The target was the LppP/LprE family lipoprotein from Corynebacterium.

Target sequence: MFTPRAFAGAALLCLPLIACSSPEEVQASPVAEVCGVGNAQAAVNANIAQVPQWNGHNWKVVDSSHFDPCAELSWQTISIEGGTASSPHHIMLFHKGQYLGTATAGPYGFFPSIEQVNGNEISVTYHWPQAGDANAAPTGKTHAGFRWDDAQQKVIMNGDVPPKA

Starting minibinder sequence: MSKEEMMKELMKNYGDSKYMPHFMYFFYRMESSEMKEMMYYFMMKYKDDDKAMEYMMEKLEKKFQ

Predicted complex (target, then binder):
């Protein structure tokens, strides 16, 4: 004999449990967990000591305006403390706020011209002096590109670096 | 115009200019927004005038001695 209480009990338990379930919380708020954490100053402070000194000189941030913890590739430009316009510069690279290292193994003189090509790629013009150049007007130019590659989890360089003086 | 907008325009049009490294060096060190704007409009007007650009760089160099 089939008892109705087995059907009624199972159906009623399922219905009240479904009806009494907690409202599903919206979990879309933590967009910040998709992006990196921190700001330009914190990212530099955590990492600038990893950049080898140039001739015993300490590094200083000279342009932090392009740090973006949500970007596939962003950067900050550094040069030596007490330097001049022709002093060595490095480009510190970041992926979603995480430091990747400098764009090149060694620094190069003069402030590089840098442009964001797209969300994961920058274009860099290095400037260097040719014979006879005024100090304020280096005419040598060398073009490089730096692109974050998700498949390799690293930056890919194209183009060239400047000649060594 | 904001300093970010000024620099974006300069990179688009003059990123390859031989004067850009020294311009950027002084631009980021300049505290006065009025002086930054003056430097920007000077660059836009005189970028192909070597005498004018050399004069501006000399003045900026003395200012930041």
């Amino acid at each position: 004999m089939f008892t109705p209480r087995a059907f009624a009990g199972a159906a009623l338990l399922c219905l009240p449990l479904i009806a009494c379930s907690s409202p599903e919380e919206v979990q879309a708020s933590p967009v910040a967990e998709v992006c990196g954490v921190g700001n330009a100053q914190a990212a530099v402070n955590a990492n600038i000591a990893q950049v080898p000194q140039w001739n015993g000189h300490n590094w200083k941030v000279v342009d932090s305006s392009h740090f973006d913890p949500c970007a596939e590739l962003s950067w900050q430009t550094i040069s030596i403390e007490g330097g001049t316009a022709s002093s060595p510069h490095h480009i510190m690279l970041f992926h979603k706020g995480q430091y990747l290292g400098t764009a090149t193994a060694g620094p190069y003189g003069f402030f590089p011209s840098i442009e964001q090509v797209n969300g994961n790629e920058i274009s860099v013009t290095y400037h260097w002096p040719q014979a006879g150049d005024a100090n304020a007007a280096p005419t040598g130019k060398t073009h490089a590109g730096f692109r974050w590659d998700d498949a390799q989890q690293k930056v890919i360089m194209n183009g060239d670096v400047p000649p060594k003086a | 115009m904001s300093k970010e907008e000024m620099m974006k325009e300069l990179m688009k049009n003059y990123g390859d200019s031989k004067y850009m490294p020294h311009f950027m060096y002084f631009f980021y060190r300049m505290e006065s927004s009025e002086m930054k704007e003056m430097m920007y409009y000077f660059m836009m007007k005189y970028k192909d005038d070597d005498k004018a650009m050399e004069y501006m760089m000399e003045k900026l160099e003395k200012k930041f001695q």

All structures and binding effects described here were computed rather than measured.

Following the change Y25->F, the target was predicted to be bound better than by the starting design. In the binder's second helix, Y25 had rested against target T84 and A85 and formed a hydrogen bond to the backbone of target G83. Phenylalanine kept the ring contacts and gave up that bond. The hydroxyl may have cost more to remove from water than its hydrogen bond repaid. This variant became the parent, the best design so far and the basis for further changes.

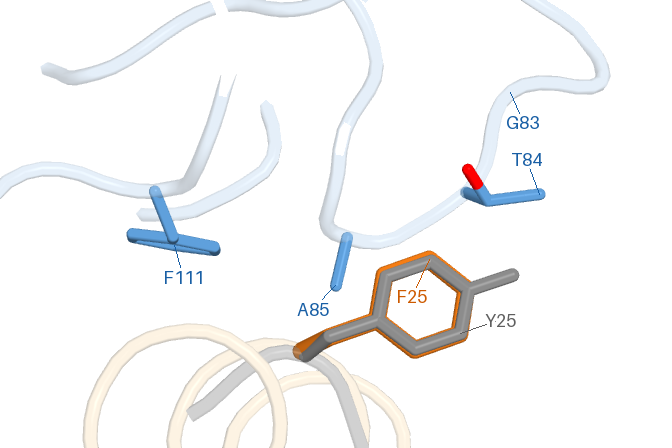
Y25->F near target G83, T84, A85 and F111, with the old side chain in gray, the new one in orange and target residues in blue. These views use one predicted model apiece and draw its polar contacts as dashes; the description keeps to bonds found in a majority of the models.

With E4->I, the binder held the target more firmly in the model. E4, in the first helix, had lain against target S65, whereas isoleucine only grazed it, so added contact did not explain the gain. One possibility was that removing a negative charge suited a surface that also carried the acidic target residue D63. The change was carried forward.

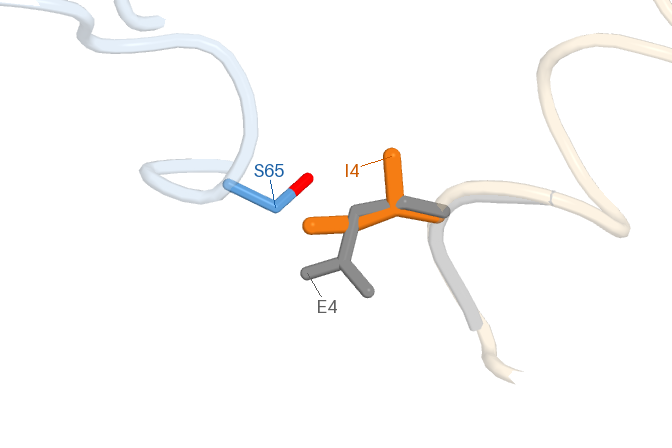
E4->I beside target S65.

The D16->E/Y28->N variant was set against the parent, and its predicted binding was indistinguishable. In the loop after the first helix, the longer E16 stayed against target K141 but exchanged a hydrogen bond to target T125 for one to H143. In the second helix, N28 lost the tyrosine's hydrogen bond to target D63 while touching target V62, D63 and F111. Binder K3 gained a salt bridge to that aspartate, binder K3 and I4 settled against target S65, and binder M24 lost contact with target S113. Gains and losses appeared to balance, and the parent was retained.

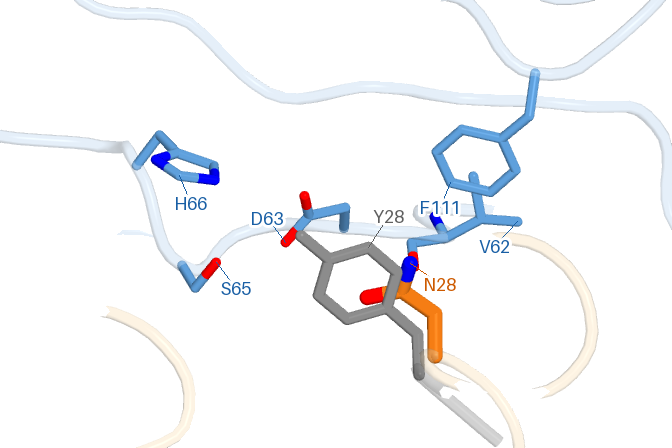
Y28->N among target V62, D63, S65, H66 and F111.

G15->E was flagged by the prediction as probably far looser than the parent. The backbone of G15, in the binder's loop, had formed hydrogen bonds to target S113 and H127. The variant could not be placed reliably on the target, leaving its contacts unknown. Glycine likely allowed a close approach or a backbone conformation that glutamate could not match. The change was dropped.

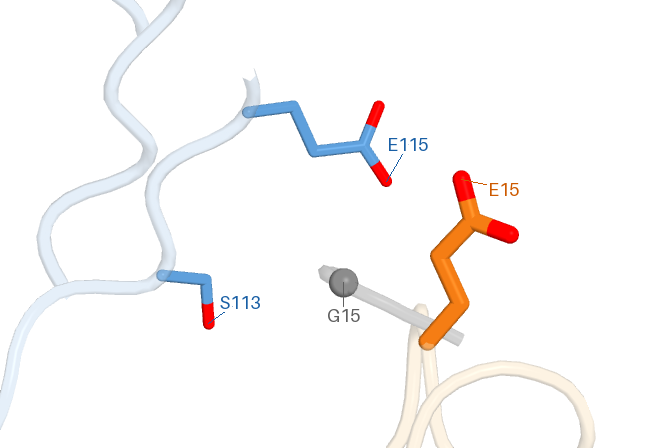
G15->E with target S113 and E115.

Our model estimated that D16->E/F25->Y greatly diminished binding. Binder E16 again bonded to target H143 in place of T125, and the restored tyrosine regained its hydrogen bond to the backbone of target G83. The earlier results cast suspicion on the tyrosine, although this pair alone could not separate the two changes. Neither was kept.

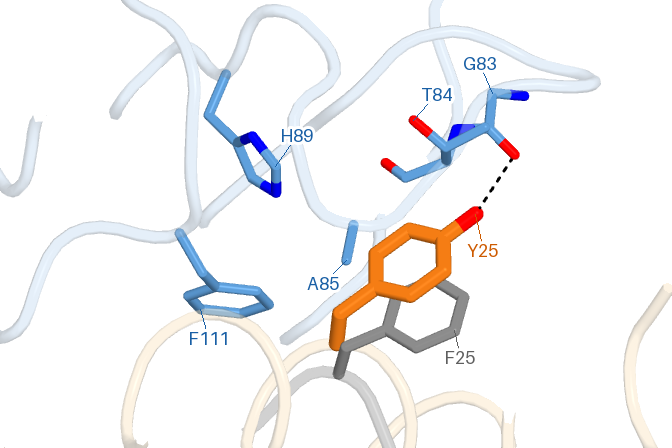
F25->Y with target G83, T84, A85, H89 and F111.

Following F25->Y alone, the target was predicted to be bound far worse than by the parent. The ring still lay on target T84 and A85 and the hydroxyl again reached target G83, but binder G15 lost its backbone hydrogen bond to target H127. The hydroxyl was thus sufficient for a large computed loss, even though it found a bonding partner. F25 stayed.

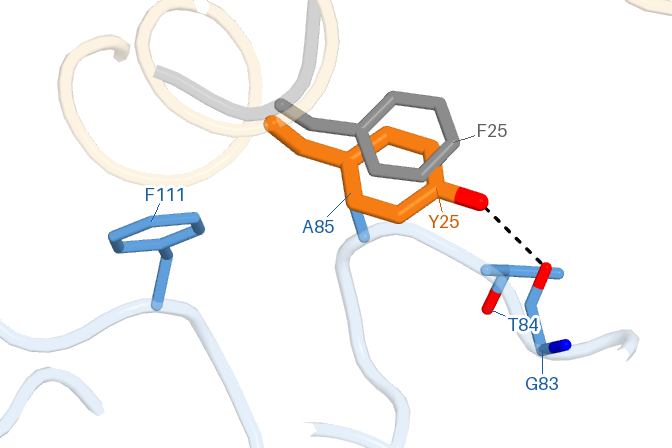
F25->Y beside target G83, T84, A85 and F111.

With Y19->F/F25->Y, the modelled binder held the target less firmly. Position 19, at the start of the second helix, contacted target A137 with either ring, and Y25 made its usual bond to target G83. The loss was smaller than with F25->Y alone, so F19 may have offset part of it, though the contacts did not show how. The pair was not adopted.

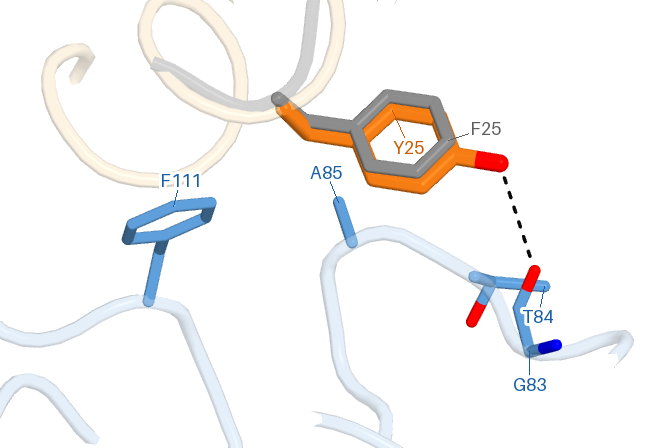
The F25->Y change of Y19->F/F25->Y, with target G83, T84, A85 and F111.

When the M7->K/F25->Y variant was compared with the parent, its computed binding was far inferior. M7, in the first helix, had made no consistent contact, whereas lysine formed a salt bridge to target D63 and a hydrogen bond to target S65. Binder H22 also bonded to the backbone of target N135 and binder Y28 reached target V62, while binder M24 left target S113. The new polar contacts did not rescue a design in which Y25 again bonded to target G83, and the lysine's own effect remained unresolved. The parent was unchanged.

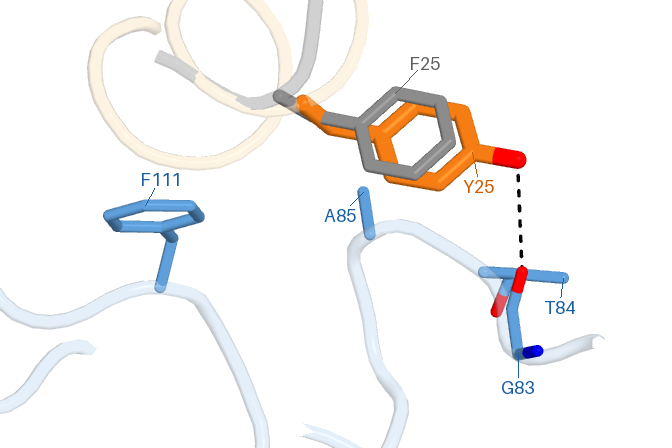
The F25->Y change of M7->K/F25->Y, with target G83, T84, A85 and F111.

D16->E alone was flagged as probably indistinguishable from the parent in predicted binding. Glutamate remained against target K141 and moved its hydrogen bond from target T125 to H143. This loop position seemed to accept either length of acidic side chain, perhaps because both found a polar partner and kept a negative charge near the target's lysine. D16 was retained.

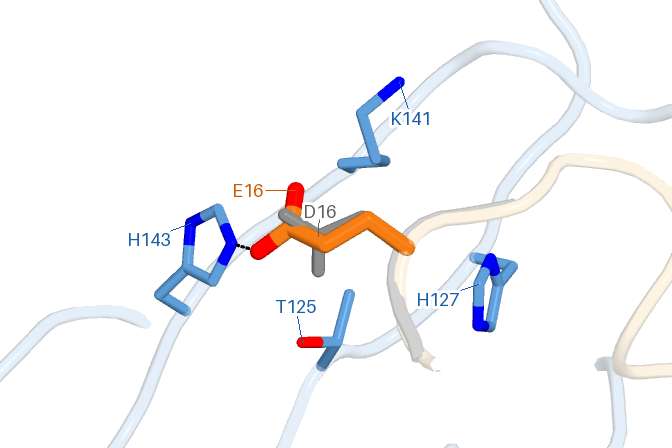
D16->E among target T125, H127, K141 and H143.

The model estimated that M11->R sharply weakened binding. M11, in the first helix, had lain across the target strand at S113 and I114. Arginine instead made a salt bridge to target D63 and a hydrogen bond to target H66, and binder H22 gained a bond to the backbone of target N135. These polar interactions, which compete with water, apparently could not replace the methionine's fit against the strand. The change was discarded.

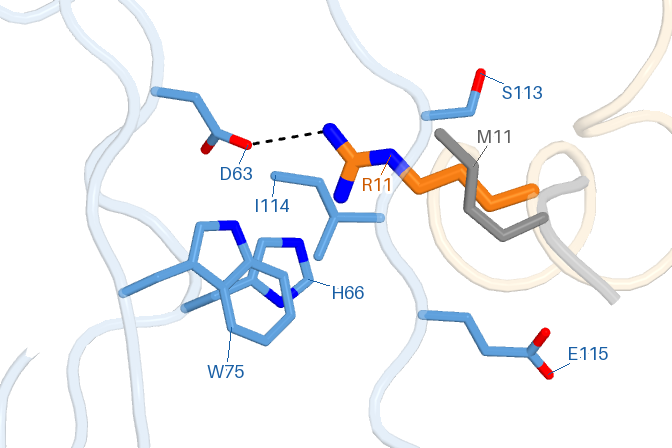
M11->R with target D63, H66, W75, S113, I114 and E115.

Following D16->L, the target was expected to be bound worse than by the parent. Leucine lost the aspartate's contacts with target T125 and K141 and found no stable replacement. Binder M11 also left target S113 and I114, and binder G15 lost its bond to target S113. New contacts from binder K12, E54 and E61 to target E115, A134 and T84, respectively, suggested a shifted pose. An acidic residue at position 16 probably helped hold the loop in register, and the parent was kept.

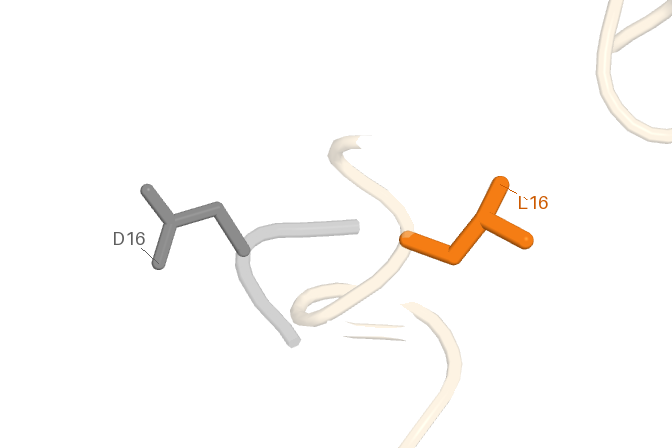
D16->L, with the old binder laid onto the new pose and no target residue close enough to be drawn.

With M24->L/Y28->N, the binder was predicted to hold the target more firmly. In the second helix, L24 kept the methionine's contact with target F111 but not with S113. N28 stayed against target D63 and F111 without the tyrosine's hydrogen bond, and binder K3 gained a salt bridge to target D63 and a hydrogen bond to target S65. The smaller asparagine may have given K3 access, while leucine may have fitted the target's aromatic ring better. Y28->N had brought no gain alongside D16->E, which hinted at a role for L24, but M24->L was not tested alone. Both changes entered the new parent.

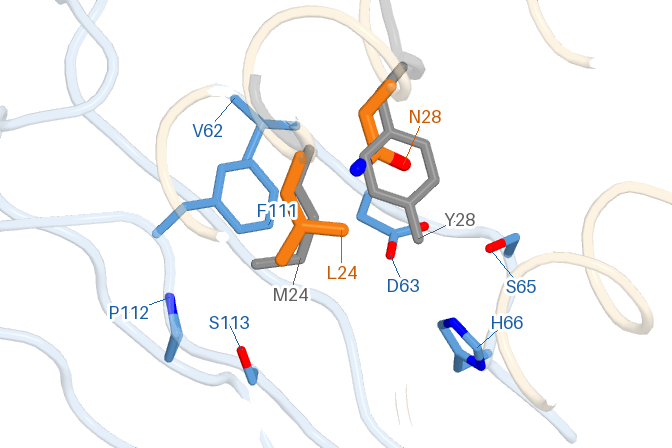
M24->L/Y28->N with target V62, D63, S65, H66, F111, P112 and S113.

The I4->E variant was set against this new parent, and its modelled binding proved far inferior. In this parent I4 rested on target S65, whereas glutamate made no lasting contact, and binder M7 lost its contact with target H66. The result agreed with the earlier gain from E4->I and suggested that an acidic side chain was poorly suited to the region around target D63 and S65. I4 was kept.

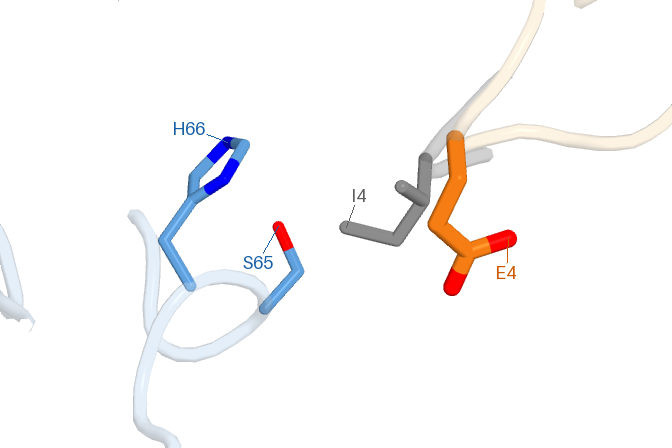
I4->E beside target S65 and H66.

The prediction flagged M11->W/Y19->Q as probably much looser than the parent. Binder M11 had covered target S113, I114 and E115, and binder Y19 had leaned on target A137. No dependable arrangement of the complex emerged for the variant. Tryptophan may have been too bulky for the strand, or glutamine a poor substitute for the ring, but neither could be singled out. Both were dropped.

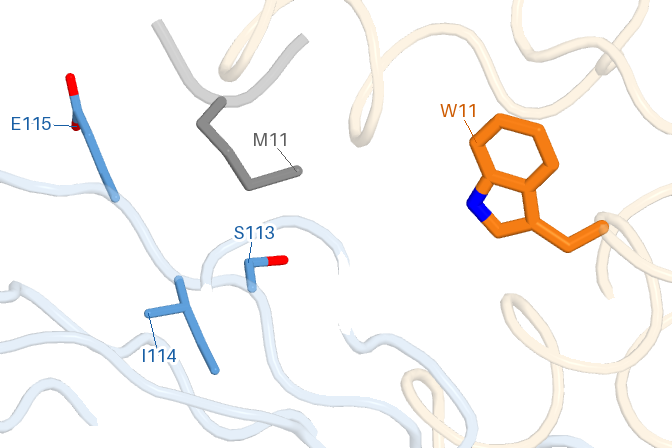
M11->W with target S113, I114 and E115, the variant laid onto the parent's pose.

Our model estimated that N28->M diminished binding. Methionine touched target D63 and F111 just as asparagine had, but binder K3 lost its salt bridge to target D63 and its hydrogen bond to target S65. A longer, nonpolar side chain probably disturbed this polar cluster, and N28 remained.

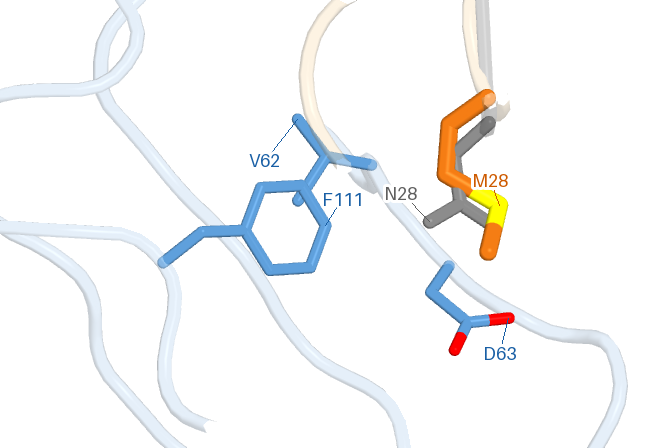
N28->M near target V62, D63 and F111.

Following L24->F, predicted binding to the target was far worse than for the parent. Both side chains contacted target F111, and binder H22 even gained a hydrogen bond to the backbone of target N135, so the contacts did not account for the loss. The larger, rigid ring may have fitted poorly in a space that accommodated leucine or methionine. L24 was retained.

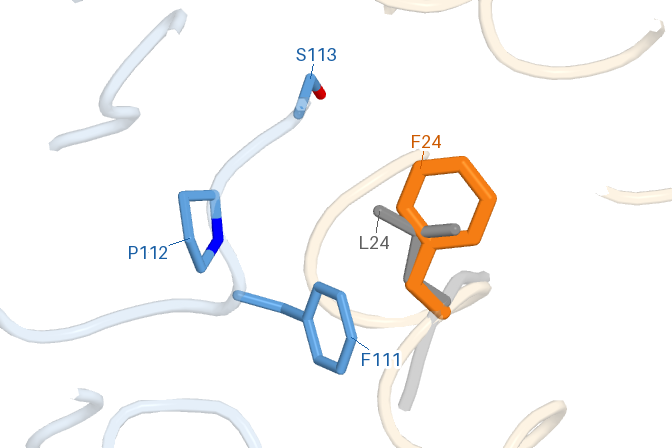
L24->F against target F111, P112 and S113.

With S17->A/N28->L, the binder held the target much less firmly in the model. Loop position 17 only brushed target H127 as either serine or alanine. L28 kept the contacts with target D63 and F111, but binder K3 lost its hold on target D63 and S65, while binder Y19 and H22 picked up contacts with target A136. The resemblance to N28->M implicated the nonpolar residue at position 28, although an effect of S17->A on the loop could not be excluded. Neither change was adopted.

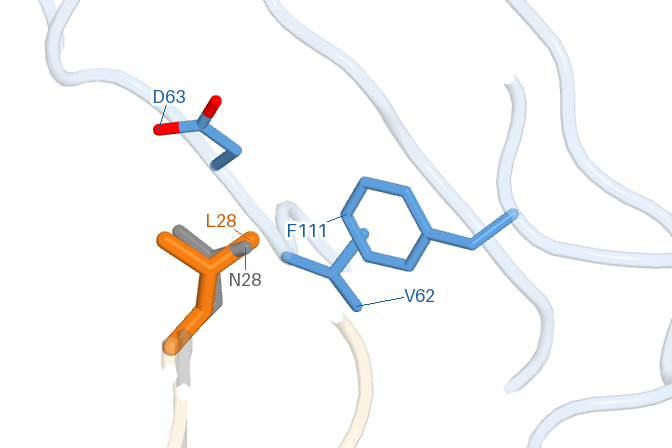
N28->L near target V62, D63 and F111.

The best design overall was E4->I/M24->L/Y25->F/Y28->N. It was predicted to bind far better than the starting design, and its interface was modelled with confidence.

Final sequence: MSKIEMMKELMKNYGDSKYMPHFLFFFNRMESSEMKEMMYYFMMKYKDDDKAMEYMMEKLEKKFQ

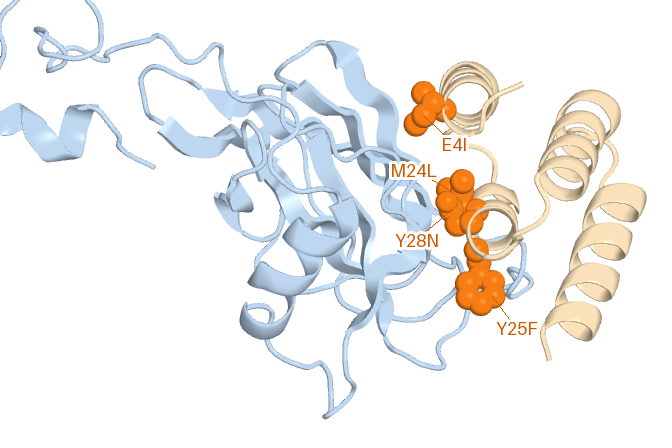
The final complex, with the target in pale blue, the binder in pale orange and the side chains that differ from the start as orange spheres.

Taken together, the predictions favored a binder whose second helix presented well-fitted nonpolar side chains: phenylalanine at position 25 on target T84 and A85, and leucine at 24 on target F111. Around target D63 and S65 they favored isoleucine at binder position 4 and a small polar asparagine at 28, which accompanied the salt bridge from binder K3. Along the target's strands they favored methionine at binder position 11, glycine at 15 and either acidic residue at 16. Binder P21 against target F110, F111 and H127, and binder K18, Y19 and H22 along the target loop from N135 to T139, also contributed contacts but were not varied individually.

The predictions disfavored glutamate at binder positions 4 and 15, arginine at 11, leucine at 16, phenylalanine at 24, tyrosine at 25, and methionine or probably leucine at 28. An added hydrogen bond or salt bridge was not in itself a sign of better computed binding, particularly when it came at the cost of contact with the target strand around S113.